# Side-chain requirements for an antibody Fv against a bacterial acyltransferase

A protein surface built mostly from loops poses a mixed chemical problem: a binder must cover its exposed nonpolar side chains while replacing the hydrogen bonds that nearby polar groups make with water. The site examined here was such a surface, on acyl-[acyl-carrier-protein]--UDP-N-acetylglucosamine O-acyltransferase from a Pseudomonadota bacterium.

Target sequence: MGNDNWIMAYVHIAHDCQVGNNTIFANNTTLGGHVEVGDNVIFGGFSGAHQFCKIGAHSFLGMYSGVARDLPPYVIVMGQPAEPRGINPLGFKKKRFLKGSNKEH

Starting antibody Fv: VH: EVQLVESGGGLIQPGGSLRLSCSASEFTISDYWMTWVRQAPGKGLEWVSIIVDRRITIYADSVKGRFSISRDDSRNTLYLQMNSLRAEDTAVYYCARMLYAFPDDGISFFLDIWGQGTMVTVSS VL: QSALTQPPSASGSPGQSVTISCTGTRSDIGALIGASWYQQHPGKAPKLIISENSKRPSGVPARFSGSKSGNRASLTVSGLQTEDEADYYCSSLDVNTFSTVFGTGTKVTVL

Folding the sequences together gives this model.
Amino acid sequence: MGNDNWIMAYVHIAHDCQVGNNTIFANNTTLGGHVEVGDNVIFGGFSGAHQFCKIGAHSFLGMYSGVARDLPPYVIVMGQPAEPRGINPLGFKKKRFLKGSNKEH
Amino acid sequence: EVQLVESGGGLIQPGGSLRLSCSASEFTISDYWMTWVRQAPGKGLEWVSIIVDRRITIYADSVKGRFSISRDDSRNTLYLQMNSLRAEDTAVYYCARMLYAFPDDGISFFLDIWGQGTMVTVSS
Amino acid sequence: QSALTQPPSASGSPGQSVTISCTGTRSDIGALIGASWYQQHPGKAPKLIISENSKRPSGVPARFSGSKSGNRASLTVSGLQTEDEADYYCSSLDVNTFSTVFGTGTKVTVL
């Protein structure tokens, strides 16, 4: 468990998980065994990750999301099973990833 | 010009239904997360609902089970179906486009484009 | 659904600075969720003036600045002008419910 993490109520982090820095685990978040959590990841209420998943840094798991596969960094996922919801938005020059696909620049 | 225009407001009796529309100009509504926000007369802003895509919709507790957000991609229009209306639903209803970004150590959600609102009055 | 706490009013003379606080919880602003700020003139729709804690959208004057520390965000209007008289709302998102949360609102009066 890295530094500056905040674990809310009823969070279960199973055995052999590796959790980075500056993460948030909202209420009722559950990790299976051997889950790897990158820095700055946010777990929404009742979200979770299946055993052996790798959660990329800066990702956000929305409320009630269940992740069964590795996540790349900088994604927002929602649903059961959790899926990416939209592209990391750049309507904003700062990110420079997004050009006329799912978001306006 | 990027624009949102709400319509469908009016006077309705308690227990009635209304459907609000929000038409978007110069952007494709299905590319974005869309929200409804309301403001009762003389009061602050209250979030009502968000549609992330056709399968993911989220509601404020005060409207859950009575209101339904949807969109029609062919008409580039967002909707709010309001059923079982109550006096406390009286408000100006705004639609707004939600964006998100990743500042240094976190994530931020913000409403960059707002419509001008449509008034809903629920009164006997 | 909770609200972020703002002072109900703030005032200043032209040229002065006004700072508005926005206090959230560890489930919203304090949970790595950034703040945004909206200006609303009477009878008008809200307008985004600060996103991502401190970023000004194009067309927003540099006299508007924002910051965040812990579960508290702040909006500062420096060089106060008469057109800055409006209601101001902060906003964030609750990580437990994915609900957007607005502040209680602050009426700024230019004396």
């Amino acid at each position: 468990m890295g530094n500056d993490n905040w674990i809310m109520a009823y969070v279960h982090i199973a055995h052999d998980c590796q959790v980075g820095n500056n993460t948030i685990f909202a209420n009722n978040t559950t990790l299976g065994g051997h889950v790897e959590v990158g820095d700055n990841v946010i777990f929404g209420g009742f979200s979770g990750a299946h055993q052996f998943c790798k959660i990329g840094a800066h990702s956000f798991l929305g409320m009630y999301s269940g992740v069964a596969r590795d996540l790349p960094p900088y994604v927002i996922v929602m649903g059961q099973p959790a899926e990416p919801r939209g592209i990391n938005p750049l309507g904003f020059k700062k990110k420079r990833f997004l050009k006329g696909s799912n978001k306006e620049h | 010009e990027v624009q949102l225009v709400e319509s469908g407001g009016g006077l309705i009796q308690p227990g009635g239904s209304l459907r609000l529309s929000c038409s978007a100009s110069e952007f494709t509504i299905s590319d974005y997360w869309m929200t409804w926000v309301r403001q009762a007369p003389g009061k602050g802003l209250e979030w009502v609902s968000i549609i992330v895509d056709r399968r993911i919709t989220i509601y404020a507790d005060s409207v859950k089970g009575r209101f339904s957000i949807s969109r029609d991609d062919s008409r580039n229009t967002l909707y709010l179906q309001m059923n079982s209306l109550r006096a406390e639903d009286t408000a100006v209803y705004y639609c707004a486009r939600m964006l998100y970004a990743f500042p240094d150590d976190g994530i931020s959600f913000f409403l960059d484009i707002w419509g001008q609102g449509t008034m809903v009055t629920v009164s006997s | 659904q909770s609200a972020l706490t703002q002072p109900p009013s703030a005032s200043g003379s032209p040229g002065q600075s006004v700072t508005i606080s926005c206090t959230g919880t560890r489930s919203d602003i304090g949970a790595l969720i950034g703040a945004s700020w909206y200006q609303q003139h009477p009878g008008k729709a809200p307008k985004l003036i600060i996103s991502e804690n401190s970023k000004r959208p194009s067309g927003v004057p540099a006299r508007f600045s924002g910051s965040k520390s812990g579960n508290r965000a702040s909006l500062t209007v420096s060089g106060l002008q008469t057109e800055d008289e409006a209601d101001y709302y902060c906003s964030s998102l609750d990580v437990n419910t994915f609900s957007t949360v607005f502040g209680t609102g602050t009426k700024v009066t230019v004396l």

All structures and effects described here were computed predictions, not measurements. Each variant was compared with the best design so far, termed the reference. Binder residues are labelled heavy or light, and all others belong to the target. Numbering is sequential along each chain.

## 1. Heavy Y100K

Heavy Tyr100, in CDR-H3, lay against target Ile76 and Asn88. Upon its change to lysine, the complex was predicted to form less readily, and the starting design remained the reference. The lysine met Ile76 and Gly86, while heavy Phe102 lost contact with His58. In this setting, the tyrosine ring may have helped position the loop.

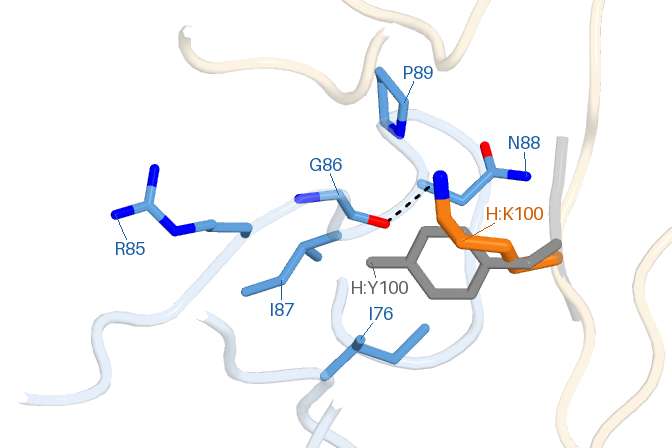
Heavy Y100K near Ile76, Gly86 and Asn88, with the old side chain gray, the new one orange and target residues blue. Each close-up shows one of several predicted models, with close polar atoms joined by dashes; the text counts only contacts that most of the models share.

## 2. Light N96Q

Light Asn96, in CDR-L3, touched target Asn27 and hydrogen-bonded to its backbone and side chain. The N96Q mutant was expected to bind more avidly than the reference, and replaced it.

Glutamine kept the bond to the Asn27 backbone and lay across Ala26, Asn27 and Gly45. It took over from light Val95 both the Ala26 contact and a backbone-to-backbone bond with Gly45, while light Thr97 reached Met63. The extra methylene probably let it cover more surface while retaining an amide.

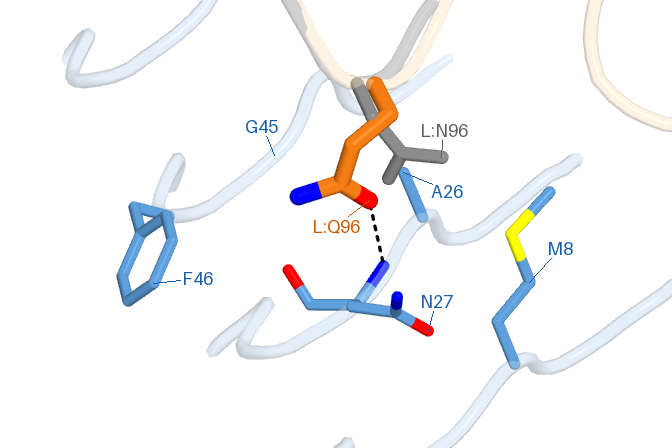
Light N96Q beside target Ala26, Asn27 and Gly45.

## 3. Light I29R

Light Ile29, in CDR-L1, had no consistent contact with the target. Introducing I29R left the predicted affinity about the same, and the reference stood. Arginine likewise found no partner, which may explain the tolerance, although the pose shifted, bringing the heavy Gly106 backbone into a hydrogen bond with His58 and light Ile33 against Ile42.

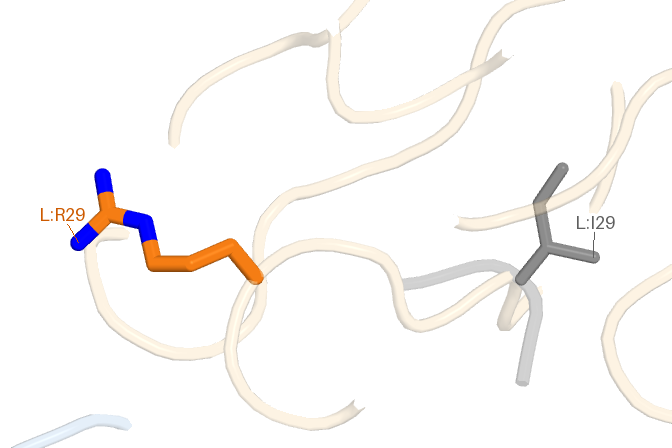
Light I29R, with the old binder laid onto the new pose and no target residue close enough to draw.

## 4. Heavy D53N/D104Y and light T97R

Heavy Asp53, in CDR-H2, formed a salt bridge with target Arg85, heavy Asp104 grazed His58, and light Thr97 rested on Met63. When the triple variant was compared with the reference, its modelled binding was judged far worse, and it was discarded.

In a shifted pose, the new residues only brushed the target: heavy Asn53 at Arg85, heavy Tyr104 at Asn40 and His58, and light Arg97 at Met63. Light Val95 also left Phe60. Losing the salt bridge was a plausible cost, but no single change could be blamed.

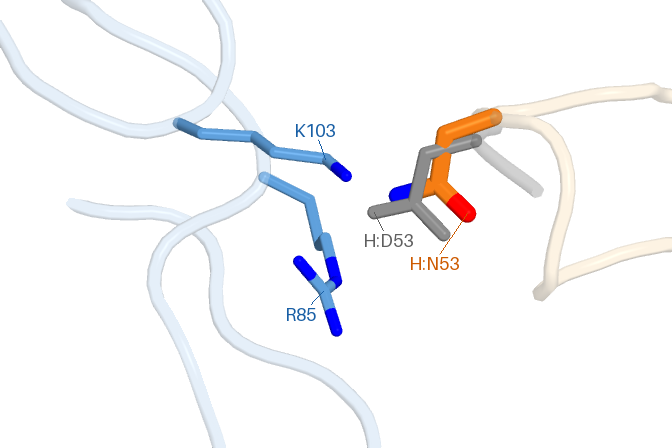
Heavy D53N with target Arg85 and Lys103.

## 5. Heavy Y100K

With light Gln96 in place, heavy Tyr100 touched target Ile76 and hydrogen-bonded to the Arg85 backbone. If this binder acquired Y100K, the complex was predicted to be less stable, so the change was not kept.

Lysine contacted Ile76 and Asn88, bonding to the latter through its own backbone. The pose moved, heavy Trp33 lost Arg85, and light Lys55 approached target Lys94. Lost packing and repulsion between like charges may both have contributed.

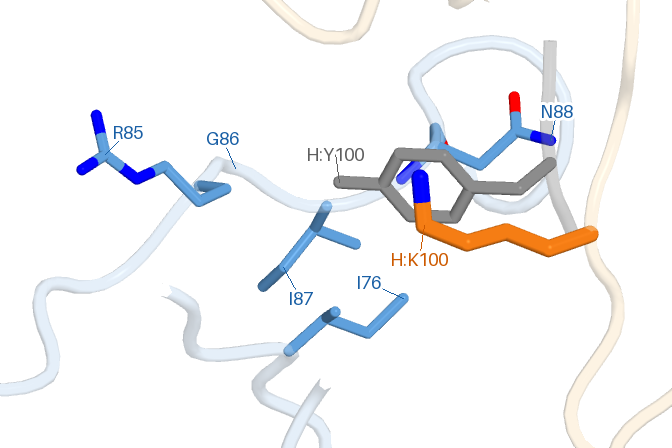
Heavy Y100K among target Ile76, Arg85 and Asn88.

## 6. Heavy W33F/Y100K and light I29R

Heavy Trp33, in CDR-H1, covered target Ile76, Met78, Arg85 and Gly86. Heavy Tyr100 engaged Ile76 and the Arg85 backbone, and light Ile29 had no regular partner. Upon these three changes, the complex was predicted to form more readily, and the variant became the reference.

Heavy Phe33 retained Arg85 and Gly86, heavy Lys100 touched Ile76 and bonded to the Gly86 backbone, and light Arg29 stayed free. As the pose shifted, heavy Phe102 gained Ile76, and the backbones of heavy Asp104 and heavy Gly106 bonded to Asn40 and His58, respectively. Alone, Y100K had been unfavorable and I29R neutral, so the smaller ring at heavy position 33 may have let CDR-H3 settle differently around the lysine. W33F was not tested alone, however, and the gain belonged to the combination.

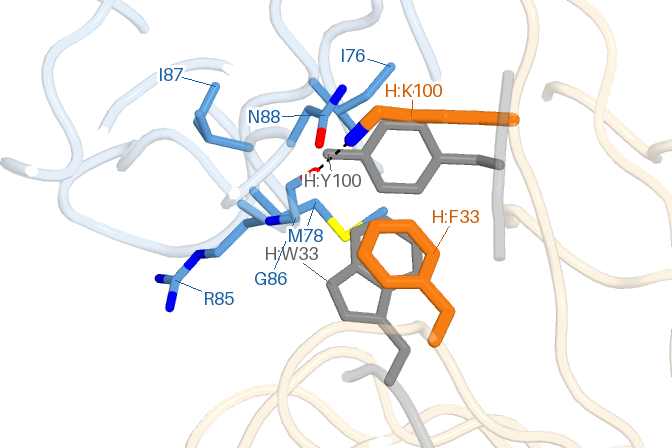
Heavy W33F/Y100K near target Ile76, Met78, Arg85 and Gly86.

## 7. Heavy F102G/D105N and light S27Y

Heavy Phe102 lay on target Tyr74 and Ile76, the heavy Asp105 backbone bonded to Asn22, and light Ser27 skimmed Trp6 and Met8. The triple mutant was expected to bind far less avidly than the reference and was dropped. It could not be placed reliably on the target, leaving its contacts unknown. Removing the ring may have emptied a nonpolar contact and loosened the loop, though the other changes could also have mattered.

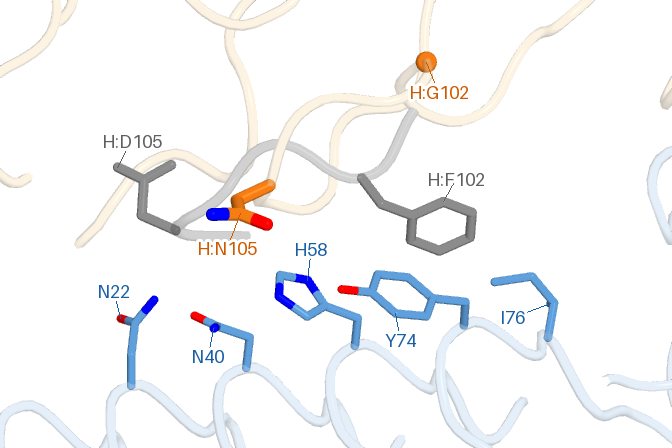
Heavy F102G/D105N laid onto the earlier pose, near target Asn22, Tyr74 and Ile76.

## 8. Heavy R54K

Heavy Arg54, in CDR-H2, made no persistent target contact. Introducing R54K kept the predicted affinity roughly level, and the reference was retained. Lysine made none either, as seemed reasonable for a charge-preserving change outside the interface.

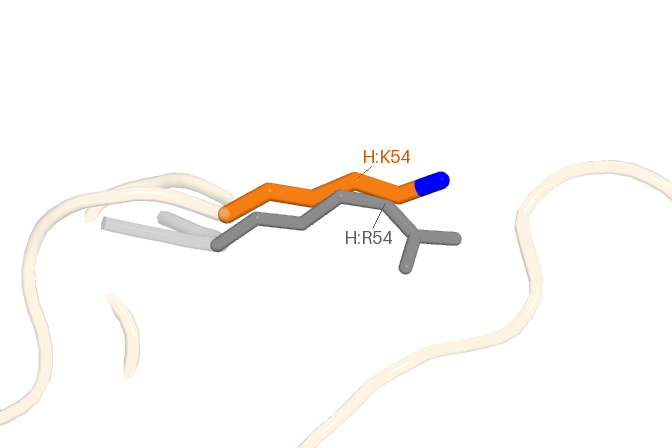
Heavy R54K, with no target residue near enough to show.

## 9. Light F98E

Light Phe98, in CDR-L3, sat against target Phe60 and Met78. Set against the reference, the F98E variant was judged far worse in predicted binding and was rejected.

Glutamate touched Phe60 and Gly62 and bonded to the Met63 backbone, but gave up Met78. Heavy Gly106 and heavy Ile107 lost His58, amid some gains in packing elsewhere. The new hydrogen bond apparently could not repay the loss of a ring and the placement of a charge on a nonpolar patch.

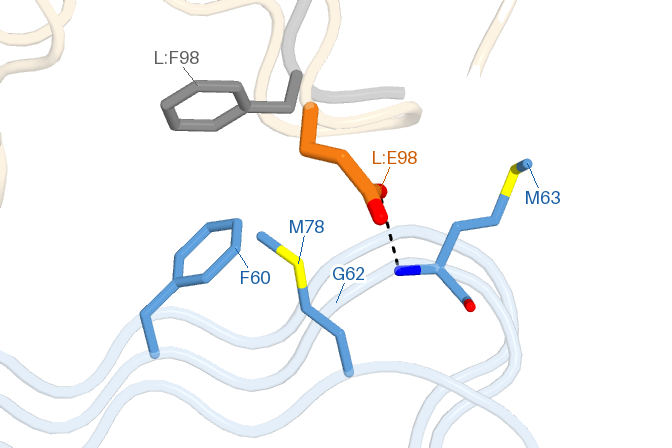
Light F98E with target Phe60, Gly62, Met63 and Met78.

## 10. Heavy F33Y/K100S/F102G

Heavy Phe33 contacted target Arg85 and Gly86, heavy Lys100 engaged Ile76 and Gly86, and heavy Phe102 covered Tyr74 and Ile76. With all three changed, the complex was predicted to be far less stable, and the reference stood.

Heavy Tyr33 met Ile76 and bonded to the Arg85 backbone, but heavy Ser100 only grazed Asn88, Pro89 and Leu90, and heavy Gly102 had no lasting contact. The pose shifted, and CDR-H3 lost its backbone bonds to Asn22, Asn40 and His58. This suggested an unseated loop, without isolating a cause.

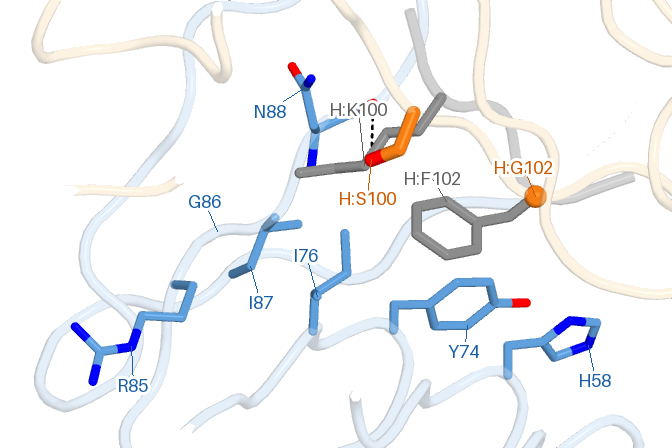
Heavy K100S/F102G near target His58, Tyr74, Ile76 and Asn88.

## 11. Light F98L

This trial put leucine in place of light Phe98, the partner of target Phe60 and Met78. Upon F98L, the modelled complex formed far less readily, so phenylalanine stayed. Leucine reached the same two residues, but heavy Ile107 exchanged Ile42, His58 and Ser59 for Ile76. Taken with F98E, this implied that hydrophobicity alone was insufficient and that the large, flat ring helped organize neighboring packing.

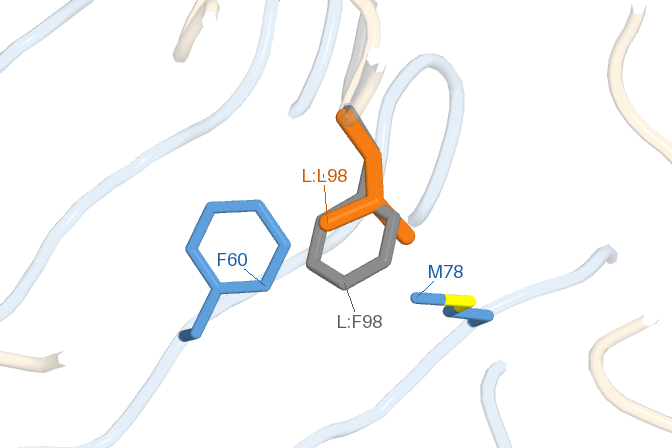
Light F98L beside target Phe60 and Met78.

## 12. Light I33M

Light Ile33, in CDR-L1, made only glancing contact with target Ile24 and Ile42. The I33M mutant was expected to bind far less avidly than the reference and was set aside. No dependable pose emerged. Such slight contacts did not explain so large a loss, though the branched isoleucine may have supported the loop's shape better than flexible methionine.

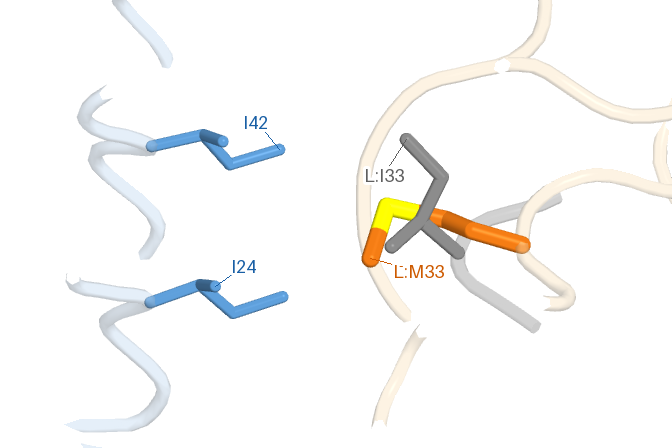
Light I33M with target Ile24 and Ile42.

## 13. Heavy F102L

Heavy Phe102, lying on target Tyr74 and Ile76, was here changed alone. Introducing F102L sharply lowered the predicted affinity, and the change was not adopted. The binder's placement became uncertain. Leucine presumably lacked the ring's reach and flat face, a reading consistent with both variants that carried glycine here.

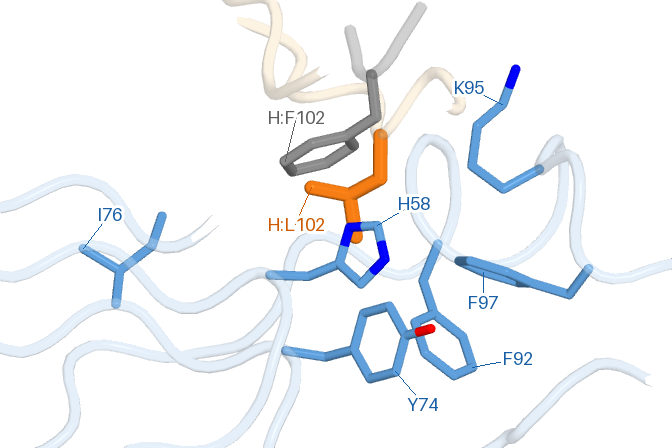
Heavy F102L near target His58, Tyr74 and Ile76.

## 14. Light E52W

Light Glu52, in CDR-L2, had no stable contact with the target. The E52W variant was judged better in computed binding and became the reference. Tryptophan made no stable contact either, so the contacts did not explain the gain. An indirect effect of removing the charge or adding bulk within the Fv remained possible.

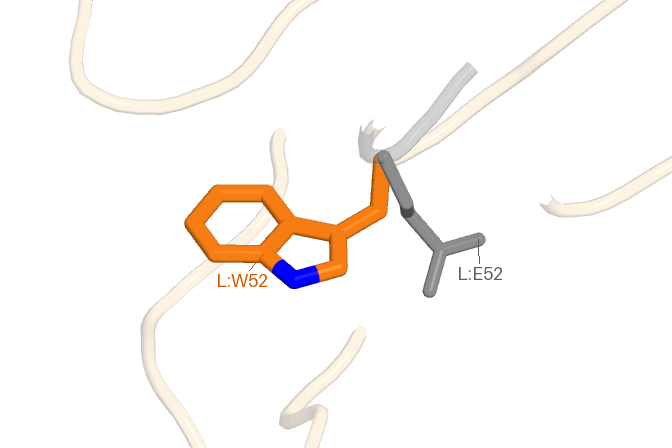
Light E52W, with no target residue within drawing range.

## 15. Light Q96N

Light Gln96 lay across target Ala26, Asn27 and Gly45, hydrogen-bonding to the last two. If it reverted to asparagine, the complex was predicted to be less stable, so glutamine was kept. In a shifted pose, asparagine preserved the hydrogen bonds but no longer packed against Ala26 or Gly45. As in trial 2, glutamine's advantage appeared to lie in its added reach.

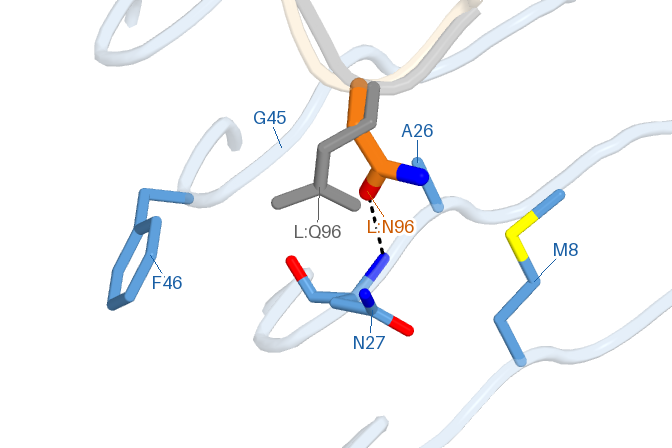
Light Q96N beside target Ala26, Asn27 and Gly45.

## 16. Heavy D31S

Heavy Asp31, in CDR-H1, rested on target Ile87. Upon D31S, the complex was predicted to form about as readily, and the reference was unchanged. Serine kept the contact, suggesting that it did not depend on the carboxylate.

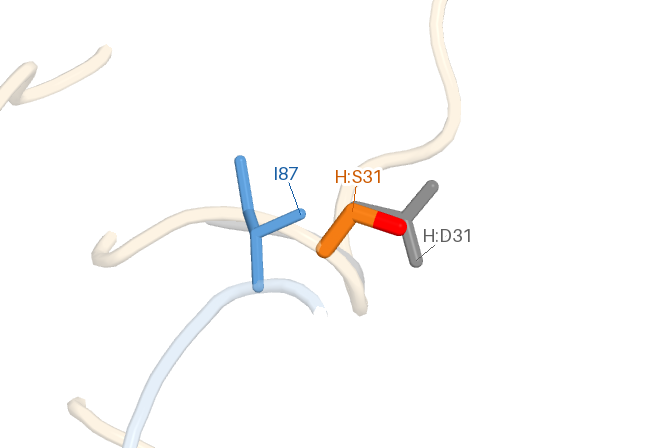
Heavy D31S next to target Ile87.

## The resulting design and the preferences of the site

The best design was that of trial 14, carrying heavy W33F/Y100K and light I29R/E52W/N96Q. Its predicted binding was far better than that of the starting Fv, and its interface was modelled with confidence.

Final design: VH: EVQLVESGGGLIQPGGSLRLSCSASEFTISDYFMTWVRQAPGKGLEWVSIIVDRRITIYADSVKGRFSISRDDSRNTLYLQMNSLRAEDTAVYYCARMLKAFPDDGISFFLDIWGQGTMVTVSS VL: QSALTQPPSASGSPGQSVTISCTGTRSDRGALIGASWYQQHPGKAPKLIISWNSKRPSGVPARFSGSKSGNRASLTVSGLQTEDEADYYCSSLDVQTFSTVFGTGTKVTVL

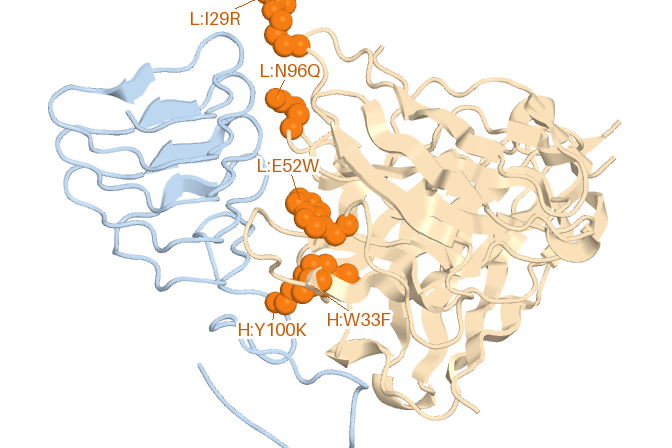
The whole final complex, with the target pale blue, the binder pale orange and side chains that differ from the start as orange spheres.

The predictions favored aromatic rings over the target's nonpolar patches: heavy Phe102 against His58, Tyr74 and Ile76, and light Phe98 against Phe60 and Met78. Heavy Ile107, heavy Phe109 and light Leu93 also surrounded Phe60, but were never varied. Among polar contacts, the favored design placed glutamine at light position 96, spanning Ala26, Asn27 and Gly45, and bonded the CDR-H3 backbone to Asn22, Asn40 and His58. It also kept an acid at heavy position 53 opposite Arg85, although that charge was never tested in isolation.

Heavy Phe33 and heavy Lys100 were favored as part of a combination with light Arg29, while light Ile33 and light Trp52 were preferred for reasons the contacts left open. Heavy positions 31 and 54 tolerated the changes tried. The predictions argued against leucine at either aromatic anchor, glutamate at light 98, methionine at light 33, the shorter amide at light 96, and lysine at heavy 100 introduced on its own.